A minibinder for a DUF4440 protein, one substitution after another

The target was a DUF4440 domain-containing protein from Cytophagales, possibly a single domain of it.

Target sequence: MTAIQEVEQLERQRFAAQISKDYAVLEKIFADDLVYTHSNGHQDSKASYIASIRAGQSRYDQVDIEALSIRPYNDERTALVNGTVRIDLGPGPDGQPLTTRIKYAVVYIKNPQGWQLVLWHAQKQAS

The 63-residue starting binder: SLEELERQIPEEDREMVKEFVKDLLKRVHRMTFAEIRESFSGFDLKSQVYIWREVADYFAGGF

Predicted starting complex, target first:
Amino acid sequence: MTAIQEVEQLERQRFAAQISKDYAVLEKIFADDLVYTHSNGHQDSKASYIASIRAGQSRYDQVDIEALSIRPYNDERTALVNGTVRIDLGPGPDGQPLTTRIKYAVVYIKNPQGWQLVLWHAQKQAS
Amino acid sequence: SLEELERQIPEEDREMVKEFVKDLLKRVHRMTFAEIRESFSGFDLKSQVYIWREVADYFAGGF
């Protein structure tokens, strides 16, 4: 598999693990020095982020990946990911749909044990 | 905007609705979307739109 294929597989596996609360997969994919910046600006470490999922404070019920760009660097030992996810909350009480989009960046570093995620940084899009 | 939606809440209810939202957001992580919508189904429509938008913004910000 190419580096792009490996990182795309990991990116999709990570979202799936966040949704299903598969902590073993998250512990493997996340680097110990992860910085996780939420779209509201709150930052977590690996440990505090996983604790927030266990406590039910993070919710990933309905997420669609609309765009995914993977750029390998440094002889395929670094990969930058830019993505867009769409969150659909369905029609509101007035029948109007409510959709929001999050643009994000992720950095993966390849270690002897494989690729690990060292950075998540998200920004909520207007409207 | 959220501010425009807030202004559409009947004035006599505005403080009560905002206090309801504060309490609701403490509980939403334990509720389904159906349960959340039912929790405010007794409010007037403009208040319900405001409450739902606050819930939506809360979940989006946690991503």

The site was a largely hydrophobic pocket lined by target F15, Y36, Y60, V63, V85, I87, I102 and W120. Around it lay target loops at S39–N40, G56–V63 and L89–D94. The binder reached across these with its third and fourth helices, placing its last residue, F63, in the pocket. All structures and binding outcomes here were computed, not measured.

1. The F59L mutant was predicted to bind about as well as the starting design. In the fourth helix, leucine kept phenylalanine's contact with target R59 and added a backbone hydrogen bond to target Y60. The ring seemed dispensable, but the substitution was not kept.

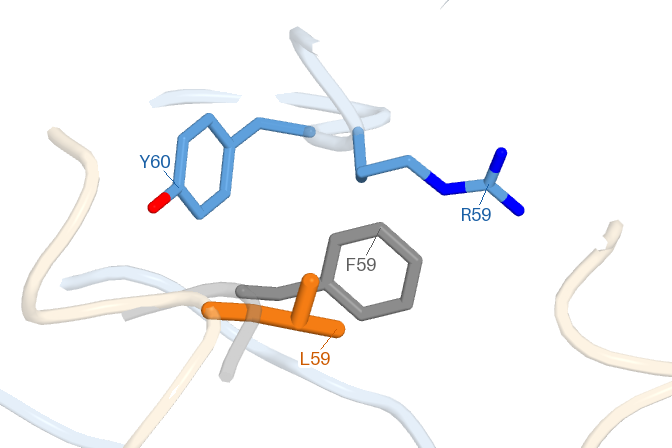
F59L beside target R59 and Y60, with the old side chain gray, the new one orange and target residues blue. Each close-up shows one of several predicted models, with close polar atoms joined by dashes; the description keeps to bonds found in a majority of the models.

2. The binding call for D57E was no predicted change. Aspartate in the fourth helix formed a salt bridge with target K124, and so did the longer glutamate. Either acid apparently reached the lysine, and D57 stayed.

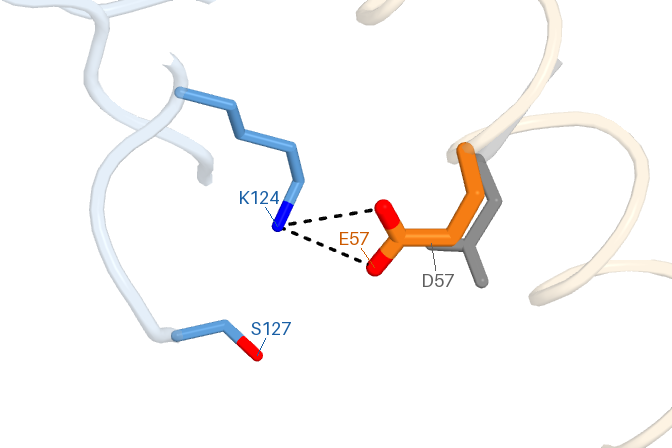
D57E with target K124 and S127.

3. With G62N and F63W, predicted engagement intensified. Asparagine retained glycine's backbone hydrogen bond to target H38. Tryptophan touched fewer pocket residues than phenylalanine, but still met target Y60, V63, I87 and I102, and its backbone now bonded to target W120 as well as Y36. The larger ring may have seated the binder's end better. Both substitutions were carried forward.

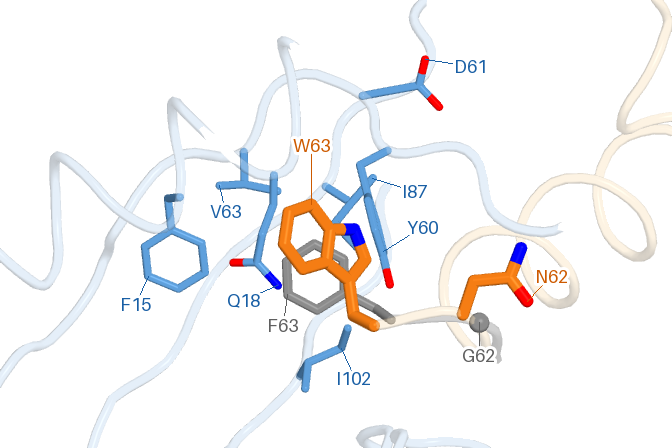
G62N and F63W among target F15, Y60, V63, I87 and I102.

4. R53Y with N62G was predicted to be neutral, and was set aside. Tyrosine lay against target L98 as arginine had, while glycine made backbone hydrogen bonds to target H38 and Y60. This hinted that asparagine had mattered less than tryptophan in trial 3, though neither was tested alone.

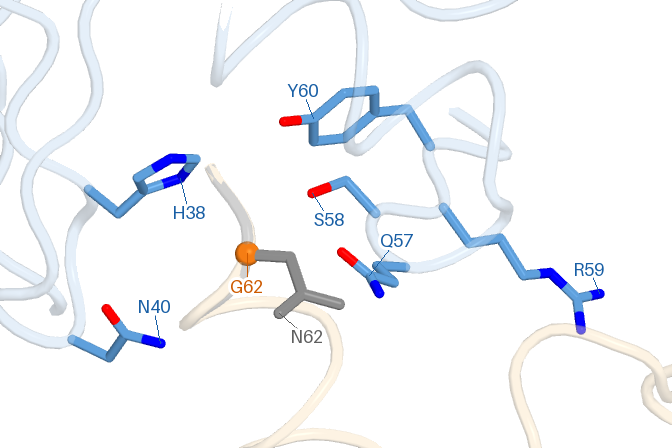
N62G near target H38, S58, R59 and Y60.

5. The L45H and V49H mutant was expected to bind less avidly than the best design so far. Early in the fourth helix, leucine had rested on target P93 and D94, and valine on D94. The histidines only grazed the target, suggesting that polar rings fitted this loop less well than aliphatic side chains.

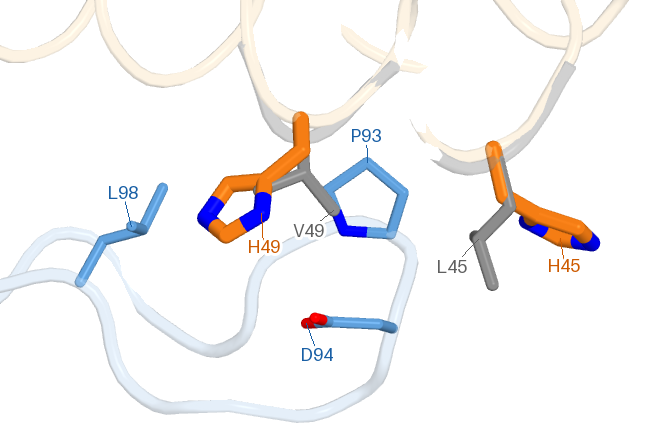
L45H and V49H near target P93, D94 and L98.

6. For F40W with N62P, the prediction was a loss. In the third helix, phenylalanine had brushed target P93, whereas tryptophan found no lasting contact. Proline kept the bond to target H38 and gained contacts with target S58 and Y60. However, binder L45, V49 and R53 lost their hold on target D94 and L98, which may have outweighed those gains.

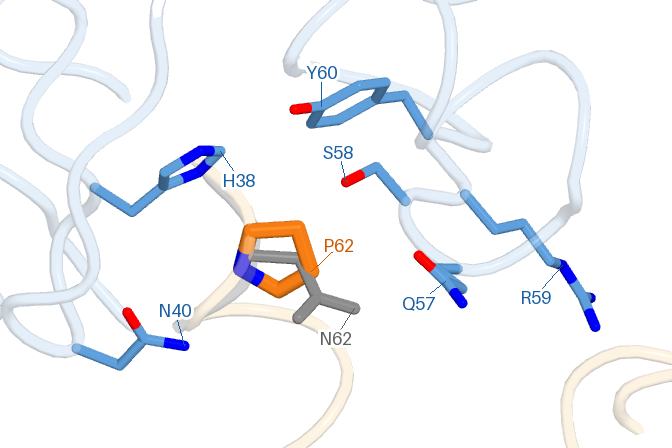
N62P near target H38, S58, R59 and Y60.

7. Modelled engagement grew stronger with H29P. In the binder loop before the third helix, histidine had touched only target G56. Proline met both G56 and Q57 and made a backbone hydrogen bond to target R59. Its ring restricts the backbone, and probably held the loop in a suitable shape. P29 was adopted.

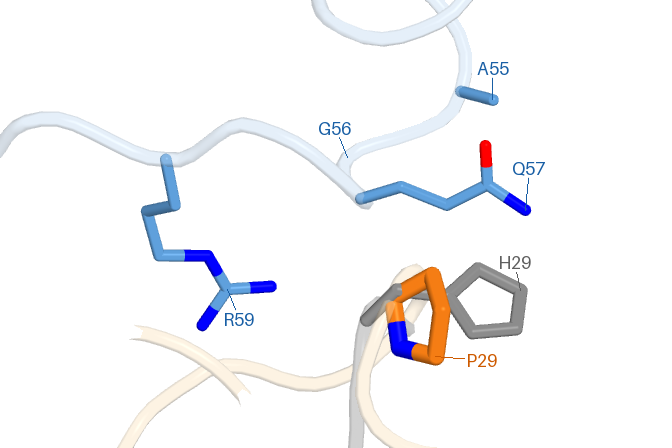
H29P beside target G56, Q57 and R59.

8. R53Q with Y58F was predicted to be strongly destabilizing for binding. In the fourth helix, glutamine gave up most of arginine's contact with target L98, while phenylalanine skimmed target Q57 just as tyrosine had. Backbone bonds from binder P29 to target R59 and binder G61 to target S39 also disappeared. The local changes alone hardly explained so large a drop.

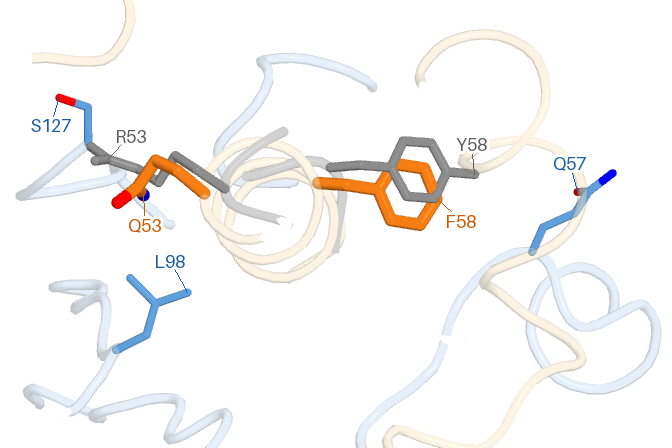
R53Q and Y58F with target Q57, L98 and S127.

9. The W52R and F59L mutant was predicted to bind far less avidly. Tryptophan had lain against target P93; arginine kept that contact and hydrogen-bonded to the backbone of target G90 and P91. Leucine touched target L89 instead of R59, and binder P29 lost its bond to R59. Since F59L had been neutral earlier, W52R was the likelier cause, perhaps because a flexible, charged chain replaced a broad hydrophobic face.

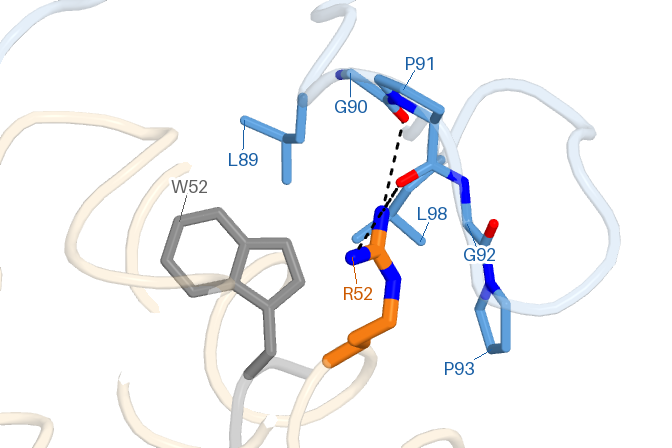
W52R against the target's L89–P93 loop and L98.

10. The computed call for S41A with A56V was a gain. Neither serine nor alanine at loop position 41 held the target. In the fourth helix, valine kept alanine's contact with target L98 but not L89, while binder W52 reached target G92 and binder F59 reached L89. The extra bulk may have improved the neighbors' fit, though the credit could not be divided. Both were kept.

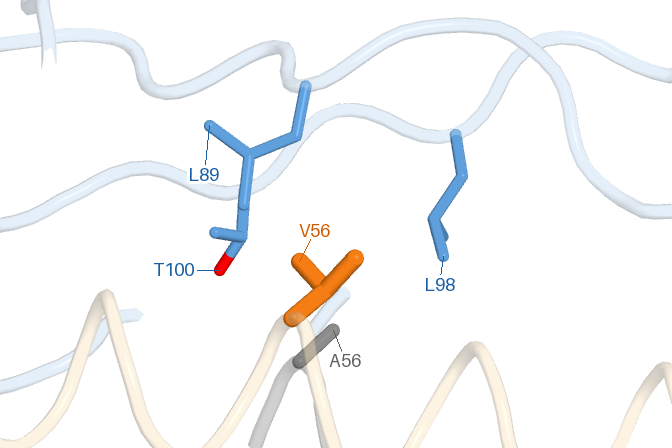
A56V near target L89, L98 and T100.

11. Predicted engagement waned sharply with M31G and W63L. Methionine, in a binder loop, had made a backbone hydrogen bond to target R59, and tryptophan had spanned the pocket, by now reaching target F15, Q18 and I19. The variant could not be placed reliably, so its contacts were unknown. A floppier loop and an underfilled pocket were both plausible causes.

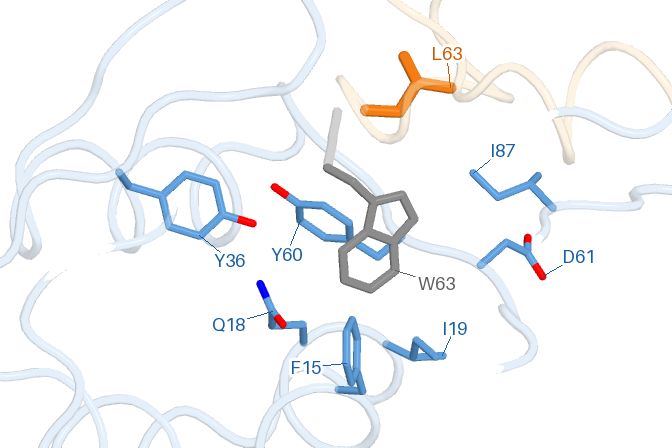
W63L, laid onto the earlier design's pose, among target F15, Q18, Y36, Y60 and I87.

12. V49L with W63Q was expected to destabilize binding. Leucine lost valine's contact with target D94. Glutamine hydrogen-bonded to target R59 and W120, but kept only target I87 and I102 of tryptophan's hydrophobic partners. The binder shifted, and its R37 lost a bond to target P91. A polar amide was probably a poor match for this pocket.

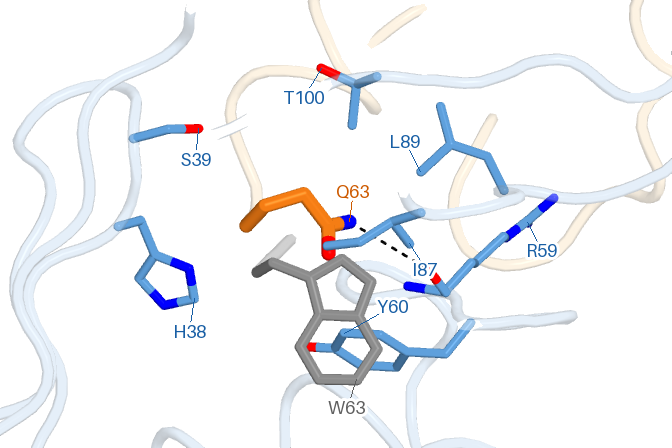
W63Q near target R59, Y60, I87 and L89.

13. The R53E and W63L mutant was predicted to bind much more weakly. Glutamate stayed on target L98 and removed the like-charge pairing with target K124, but lost arginine's hydrogen bond to target S127. Leucine preserved both of tryptophan's backbone bonds, yet no longer reached target F15, Q18, I19 or V63. Hydrophobicity without size seemed insufficient, although R53E may have contributed.

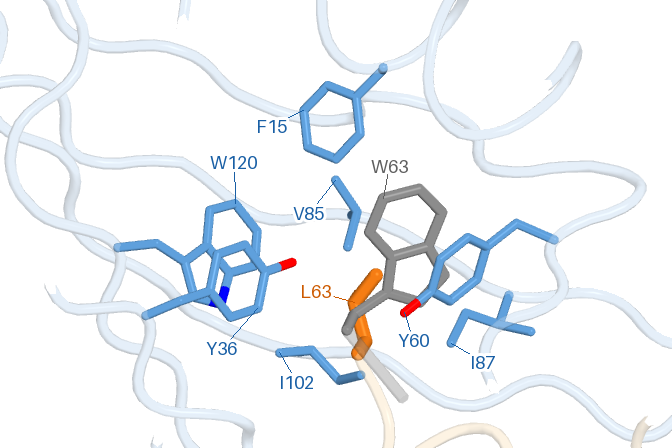
W63L among target F15, Y60, I87, I102 and W120.

14. The prediction for F33L with R37Q was a large loss. In the third helix, leucine kept phenylalanine's contact with target L89 but traded target D61 for R59. Arginine had hydrogen-bonded to the backbone of target L89 and P91, whereas glutamine made no consistent contact, probably because it was too short.

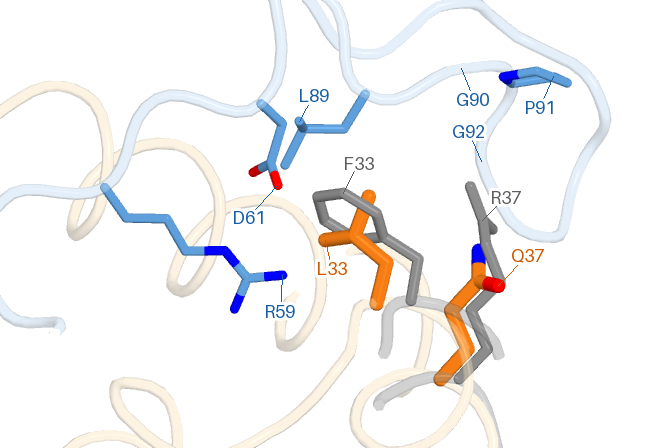
F33L and R37Q with target R59, D61, L89 and P91.

15. With Q48Y and F59Y, modelled engagement fell steeply. In the fourth helix, glutamine had touched target P93, and phenylalanine target R59 and L89. No trustworthy binding arrangement emerged for the variant, leaving it unclear whether the added bulk at 48 or the hydroxyl at 59 was responsible.

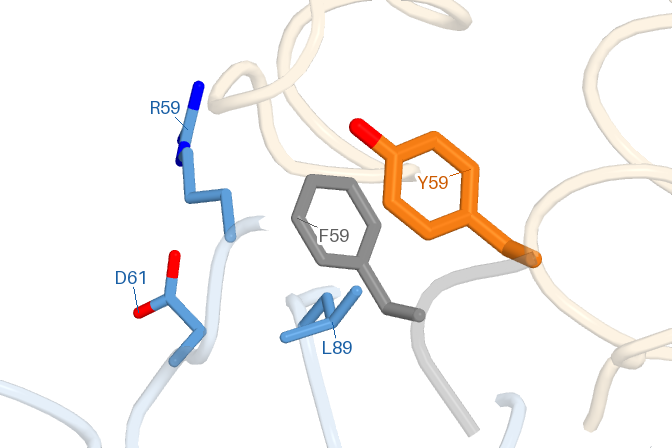
F59Y, laid onto the earlier design's pose, near target R59, D61 and L89.

16. Q48R with V49L was predicted to stabilize binding. Arginine kept glutamine's contact with target P93, and its charge may have suited nearby target D94, though no salt bridge appeared. Leucine covered both P93 and D94, where valine had reached only D94. Its lack of contact in trial 12 may have reflected the shifted binder there. Both were carried forward.

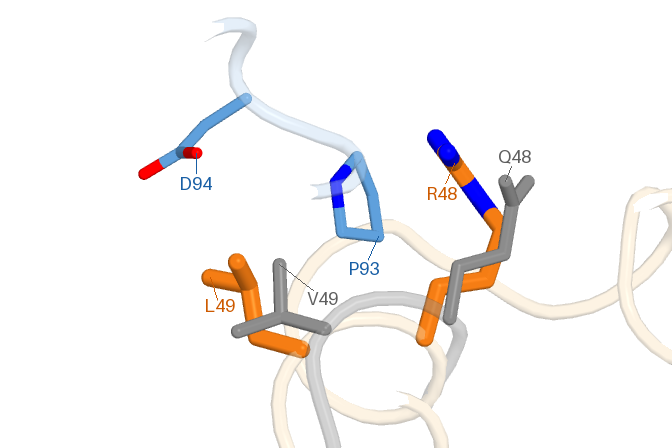
Q48R and V49L beside target P93 and D94.

17. The P29K and F33M mutant was expected to bind less avidly than the best design so far. Lysine lost proline's backbone bond to target R59 and only brushed target G56 and Q57. Methionine made glancing contact with target R59 and L89, where phenylalanine had sat against both and D61. Trading rings for flexible chains probably loosened the fit.

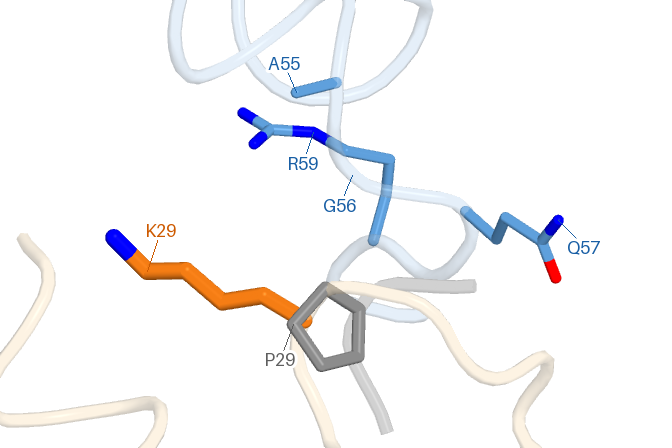
P29K near target G56, Q57 and R59.

The best design overall came from trial 16 and carried H29P, S41A, Q48R, V49L, A56V, G62N and F63W. It was predicted to bind far better than the start, with a confidently modelled interface.

Final sequence: SLEELERQIPEEDREMVKEFVKDLLKRVPRMTFAEIRESFAGFDLKSRLYIWREVVDYFAGNW

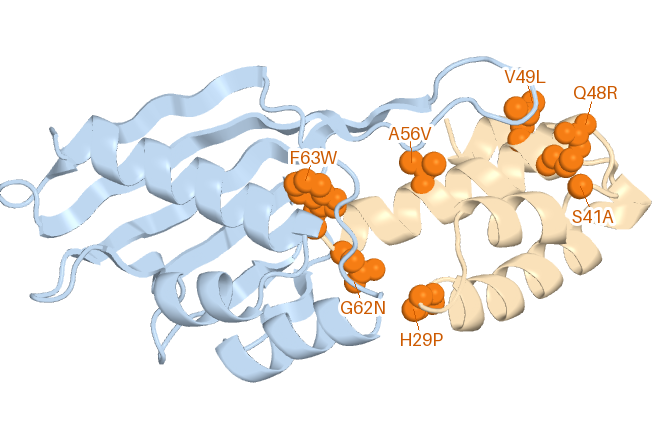
The final complex, with the target pale blue, the binder pale orange and side chains that differ from the start as orange spheres.

For this target, the predictions favored a large aromatic at binder position 63, preferably tryptophan, filling the pocket while the backbone of binder residues 60–63 bonded to target Y36, H38, S39 and N40. Along the target's L89–L98 stretch, they favored aliphatic side chains at 45, 49 and 56, tryptophan at 52 and arginine at 37 and 48. Beside the target's G56–D61 loop, they favored proline at 29 and phenylalanine at 33. Either acid served at 57, opposite target K124, and arginine or tyrosine at 53, against target L98.

The predictions argued against smaller or polar residues at 63, histidines at 45 and 49, arginine at 52, glutamine at 37, glutamine or glutamate at 53, and non-aromatic replacements at 33. These were all tested in pairs, so each individual preference remained an inference.